Engineer: Covering a greasy surface releases water, but covering a polar group costs hydrogen bonds. How does a small helical binder handle a site that mixes the two, on this gliding motility regulatory protein from Pirellulaceae?

The target: MSELNILLIDDDVDFADAAAMSLRSLGHNITVTHNWLSVMLKLKDGNFDAIVADIQTPTGNGLTAMGFLSQDPKISQIPKVFVSGLNDPETIQSCQSLNAMYLHKSATVFNELCATITYIAAQRELALA

The starting binder: MSLTAKEAMRKIFRLAEALLRFIRRFSKGGPDSRDDIEDAYVDFRREGLEIIDEVENEEDRKKLLELFDDLAEEAREEIREAEENQ

Analyst: Initially it has no convincing placement on the target. Every structure and outcome here is a computed prediction, not a measurement.

Engineer: What does F13->M + L67->F do to the binder?

Analyst: It is predicted to be advantageous, and becomes the best design so far. A defined complex appears: M13, on helix 1, meets target M40 and L69, while F67, on helix 3, meets target M40 and A65. Flexible methionine and a flat ring plausibly suit this nonpolar patch, though their contributions can't be separated.

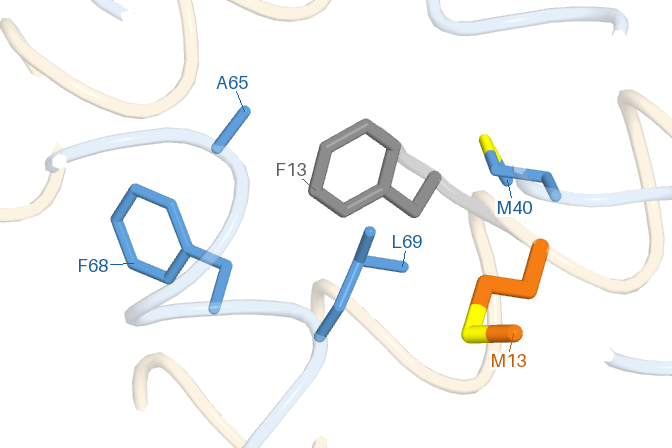
F13->M near target M40, A65, F68 and L69, with the old side chain gray, the new orange and target residues blue. In every panel, a dashed line is a polar contact in that particular model; only those that persist from model to model count as bonds in the text.

Engineer: And K6->D + A16->D, on helix 1?

Analyst: That is predicted to be severely damaging, and the placement becomes uncertain. K6 lies against target Q71, with a backbone hydrogen bond, and A16 grazes target L37 and M40. A carboxylate beside those greasy residues may be costly.

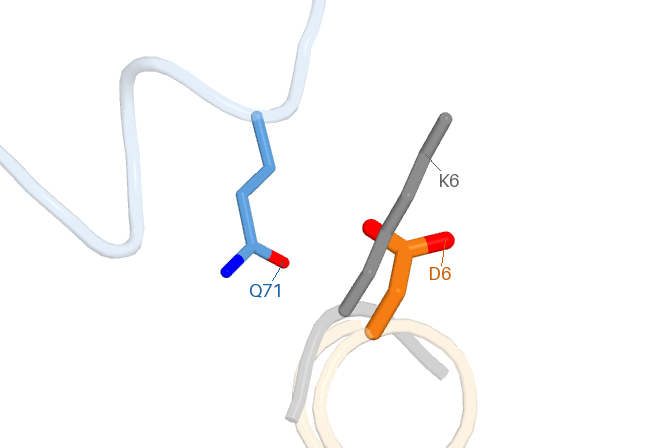
K6->D beside target Q71.

Engineer: What about E17->M + L20->F + E78->R?

Analyst: The prediction is again severely damaging, with no reliable complex. The step removes E17's salt bridge to target K44 and alters L20, which rests on target L37 and L41. E78 has no lasting contact. The cause is unclear.

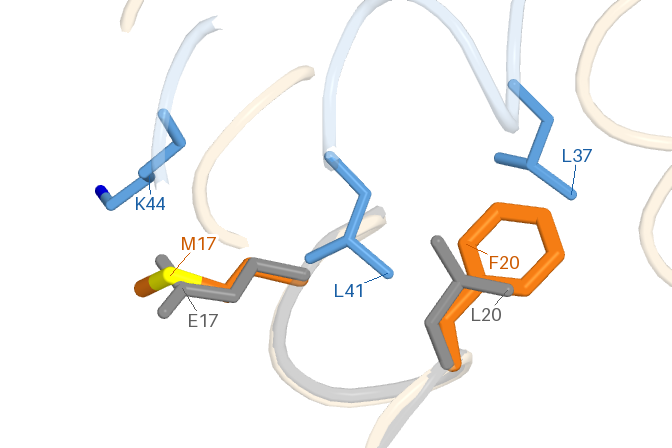
E17->M + L20->F laid onto the earlier design's pose, near target L37, L41 and K44.

Engineer: On helix 3, K63->W + D70->I?

Analyst: Predicted to be tolerated, without gain, so neither is kept. W63 touches target F68 as lysine does. Position 70 trades target T59 for W36, which binder L71 loses, so the changes may cancel.

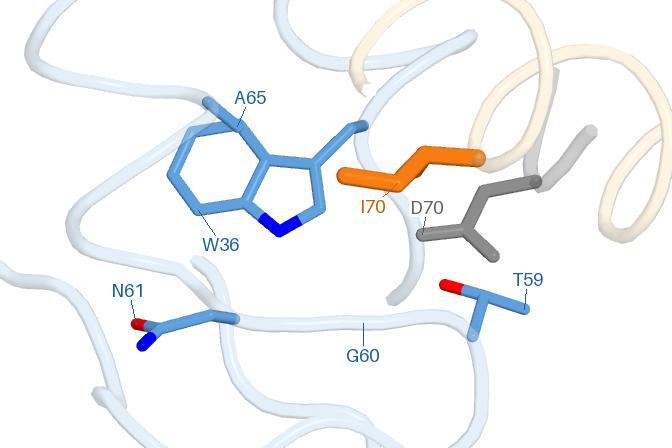
D70->I among target W36, T59, G60, N61 and A65.

Engineer: How does K63->R + L71->A + E74->H fare?

Analyst: It is predicted to be damaging, leaving no dependable placement. Arginine keeps the charge beside target F68, but alanine removes most of L71's cover over target W36, L37 and M40. Histidine replaces E74, which hydrogen-bonds to the backbone of target W36 and L37. Either loss could matter.

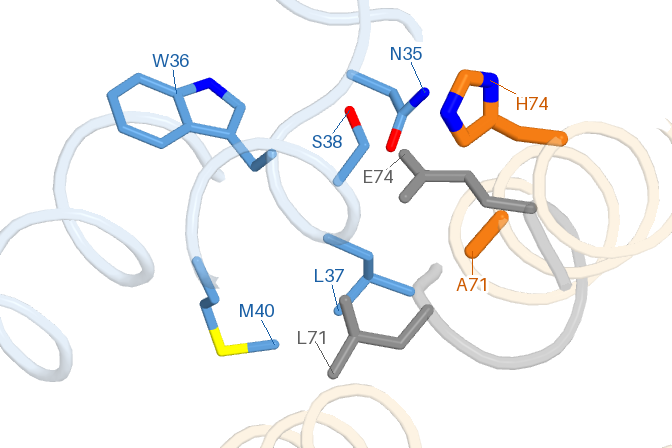
E74->H + L71->A near target N35, W36, L37, S38 and M40.

Engineer: Then A5->L + F67->M?

Analyst: A damaging step, by prediction, with the complex unresolved. A5 only brushes target F68 and Q71, so leucine might crowd them, and methionine may cover target M40 and A65 less well than a ring.

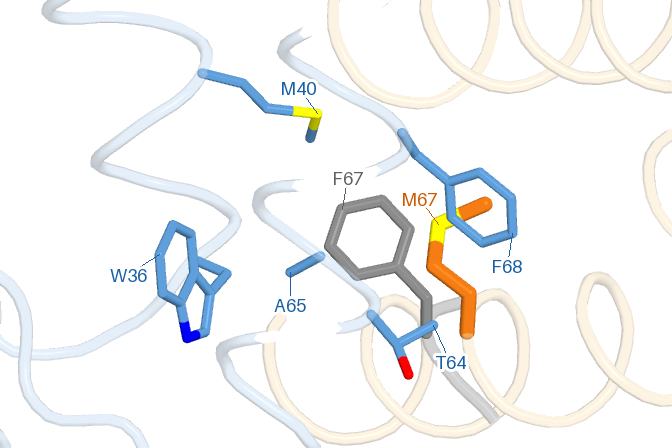
F67->M near target W36, M40, T64, A65 and F68.

Engineer: And R24->E + S33->T + E74->W?

Analyst: The set is predicted to be damaging, and the binder has no settled position. R24 lies against target L41, while loop residue S33 has no regular partner. Tryptophan cannot accept E74's hydrogen bonds, but the blame can't be assigned among three replacements.

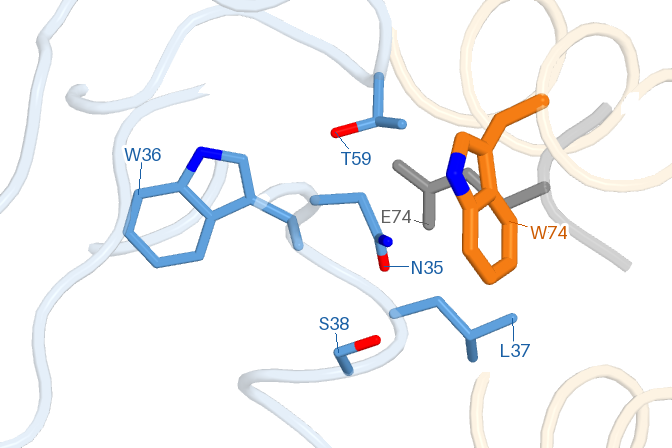
E74->W near target N35, W36, L37, S38 and T59.

Engineer: What of E74->D + E78->Y?

Analyst: This is also predicted to be damaging, with placement in doubt. Aspartate keeps the charge but may fall short of the backbone at target W36 and L37. Tyrosine's role, at a position without stable contacts, is unknown.

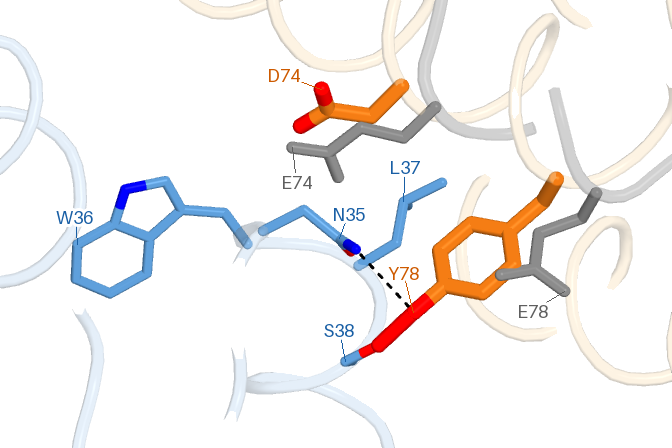
E74->D + E78->Y near target N35, W36, L37 and S38.

Engineer: Take A16->R + E74->T.

Analyst: Severely damaging is the prediction, and no clear complex remains. Arginine brings bulk and charge beside target L37 and M40, and threonine probably cannot reach glutamate's hydrogen-bond partners.

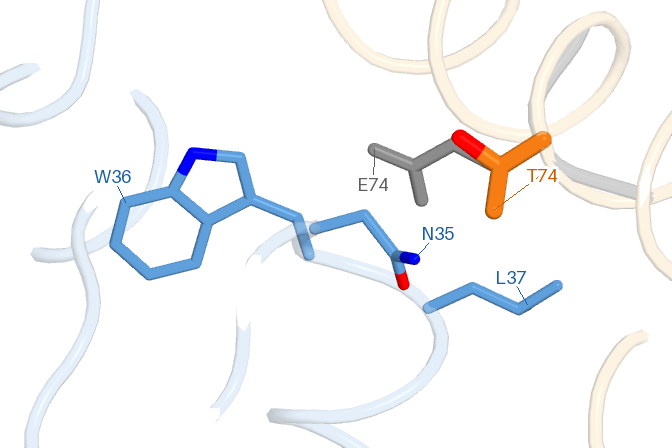
E74->T laid onto the earlier design's pose, near target N35, W36 and L37.

Engineer: What happens with A16->G + E17->I?

Analyst: It is predicted to be strongly advantageous, and both are carried forward. G16 still just skims target L37 and M40. I17 gives up the salt bridge but contacts target M40, L41 and K44. Broader nonpolar cover, perhaps with a closer approach allowed by glycine, could explain it.

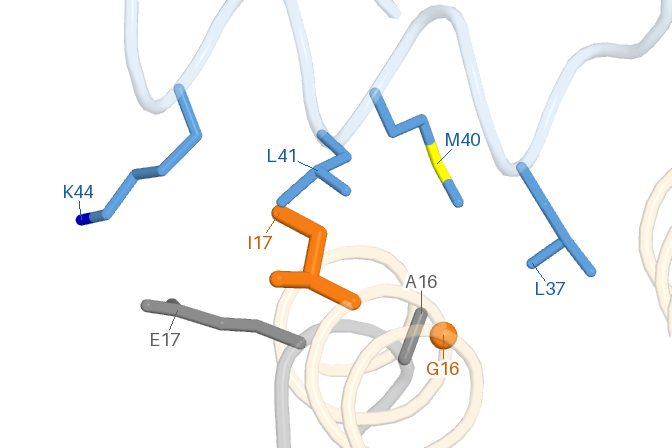
E17->I + A16->G by target L37, M40, L41 and K44.

Engineer: And K6->A + M9->F + E74->W?

Analyst: Together they are predicted to be advantageous, giving a new best design so far. The binder shifts. A6 touches target Q71 without the hydrogen bond, and F9 adds target A65 to F68 and L69. W74 abandons glutamate's hydrogen bonds and lies on target N35, L37, P58 and T59.

Elsewhere, binder R10 gains a salt bridge to target D72, and M13 reaches target W36 and L37. I17 leaves target M40 and K44, and L20 leaves target L41. E74->W appears earlier in a damaging set, so its value may depend on the accompanying residues.

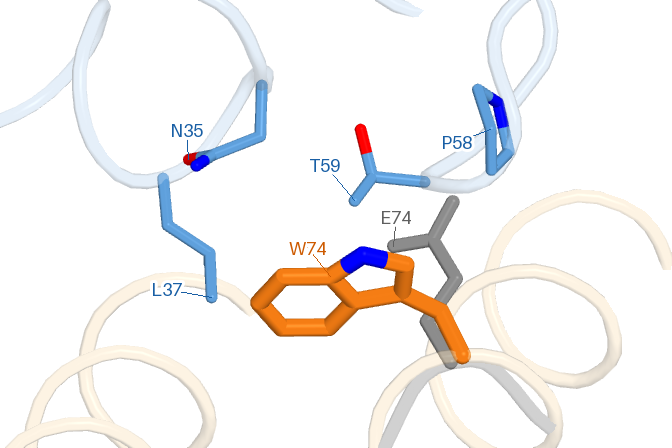
E74->W near target N35, L37, P58 and T59, with the old binder laid onto the new pose.

Engineer: How about A6->Q + L64->W?

Analyst: The pair is predicted to be severely damaging. Both positions keep their target partners, Q71 and F68 respectively, while binder K63 loses target F68 and F9 gains target M40. Tryptophan may be too bulky, but the contacts hardly explain so large a drop.

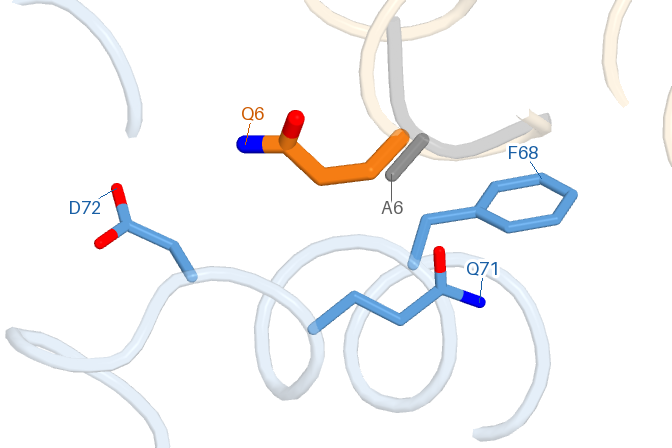
A6->Q near target F68, Q71 and D72.

Engineer: Next, G16->F + F67->L?

Analyst: Prediction makes this severely damaging, with no trustworthy placement. A ring at 16 may collide with target L37. Leucine probably cannot span target W36, T59, G60, T64 and A65 as F67 does.

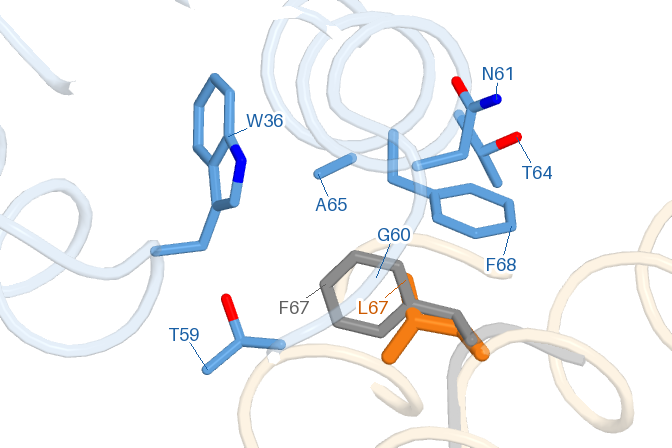
F67->L amid target W36, T59, G60, N61, T64, A65 and F68.

Engineer: What does L20->W + A75->L give?

Analyst: A step predicted to be advantageous, so both are kept. W20 stays on target L37, which L75 now brushes and binder W74 releases. Binder F67 adds target N61. The larger side chains may shelter that leucine better.

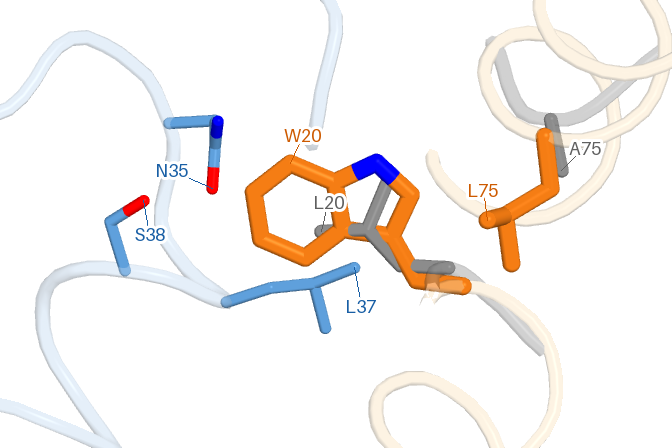
L20->W + A75->L near target N35, L37 and S38.

Engineer: And F9->L + W74->Y?

Analyst: That is predicted to be damaging. L9 keeps the same target partners, and Y74 retains target P58 and T59 while hydrogen-bonding to N35. Binder W20 and D60 even gain target N35 and F68, respectively. Smaller side chains may simply bury less surface.

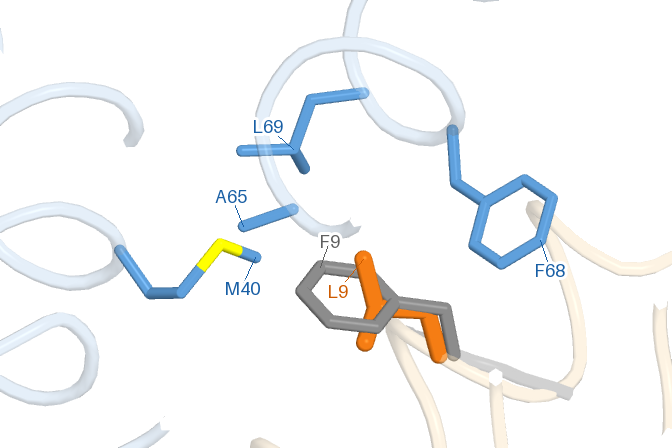
F9->L by target M40, A65, F68 and L69.

Engineer: What about K63->N + L64->A?

Analyst: These are predicted to be tolerated, and are not adopted. N63 only grazes target T64 and F68, while A64 still meets F68. Small gains elsewhere, including binder D60 against target F68, may compensate.

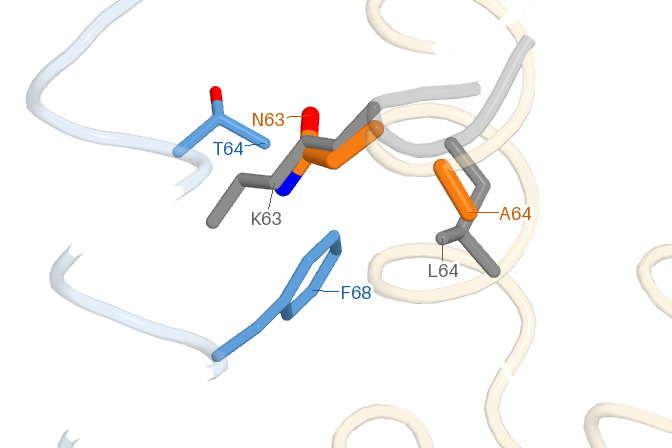
K63->N + L64->A near target T64 and F68.

Engineer: Consider A6->L + W20->D.

Analyst: The predicted effect is neutral, so the best design so far stands. L6 touches target L69, Q71 and D72, with a backbone hydrogen bond to Q71. D20 still meets target L37. A gain may offset a loss, or position 20 may be forgiving.

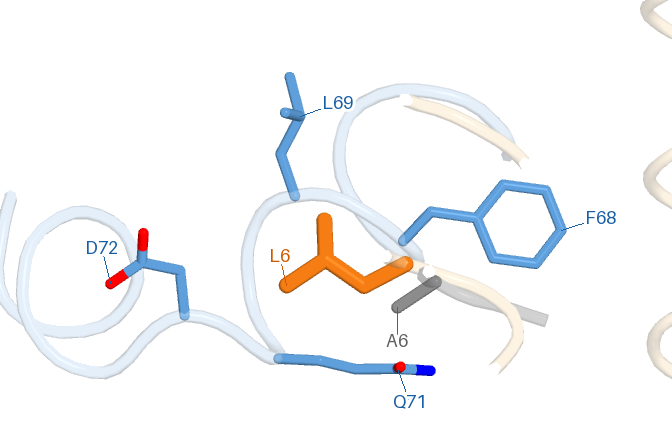
A6->L near target F68, L69, Q71 and D72.

Engineer: And K63->M + L64->I?

Analyst: Tolerated, the prediction says, but no improvement to keep. Both remain on target F68, and M63 adds target T64. Lysine's charge seems dispensable here.

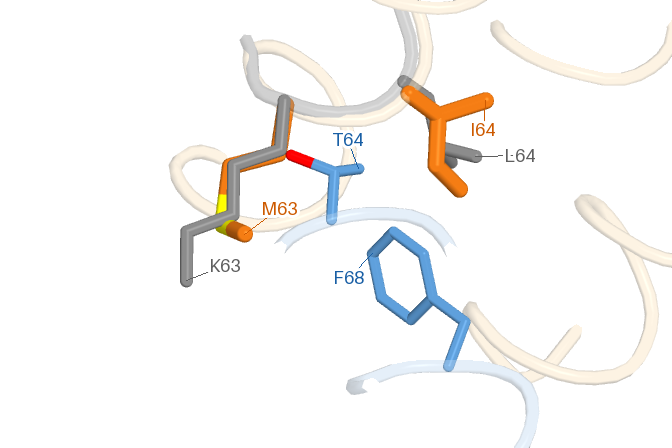
K63->M + L64->I beside target T64 and F68.

Engineer: How does F9->H + F67->Y come out?

Analyst: It is predicted to be severely damaging. H9 loses target A65, and Y67 loses target W36, T59 and N61. Binder R10's salt bridge also disappears. Both replacements add polar atoms, which may be expensive to bury.

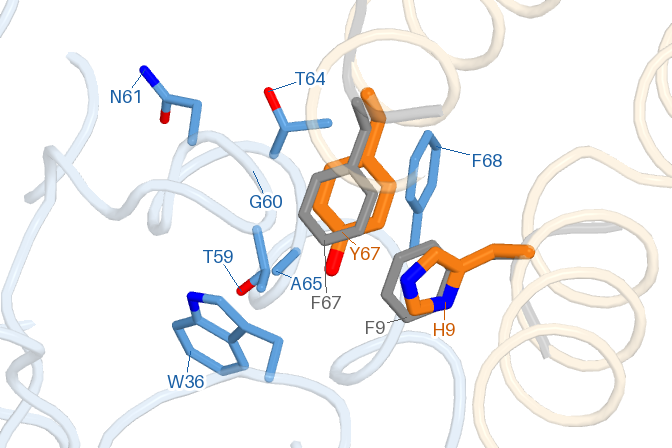
F67->Y + F9->H near target W36, T59, G60, N61, T64, A65 and F68.

Engineer: Which design is best overall?

Analyst: The one carrying K6->A + M9->F + F13->M + A16->G + E17->I + L20->W + L67->F + E74->W + A75->L. It is predicted to be far better than the start, with a confidently modelled interface.

Its sequence: MSLTAAEAFRKIMRLGIALWRFIRRFSKGGPDSRDDIEDAYVDFRREGLEIIDEVENEEDRKKLLEFFDDLAEWLREEIREAEENQ

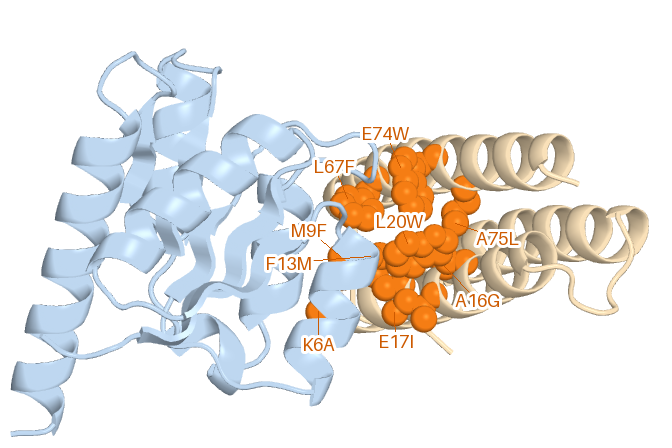
The final complex, with the target pale blue, the binder pale orange and side chains that differ from the start as orange spheres.

Engineer: So what does this target want from a binder?

Analyst: The predictions favor a broad nonpolar face across helices 1 and 3, though replacements always come in groups, so individual roles are inferred. Binder F9 covers target A65, F68 and L69. Binder F67 spans target W36, T64, A65 and the T59 to N61 loop. Binder M13, I17, W20 and L71 surround target L37, W74 lies on target P58 and T59, and R10 pairs with target D72.

They favor phenylalanine at binder positions 9 and 67, a tiny residue at 16, aliphatic chains at 17 and 71, and tryptophan at 74 in this arrangement. Positions 20 and 63 look more permissive. They disfavor bulk or charge at 16, smaller or more polar residues at 9 and 67, and possibly a large ring at 64.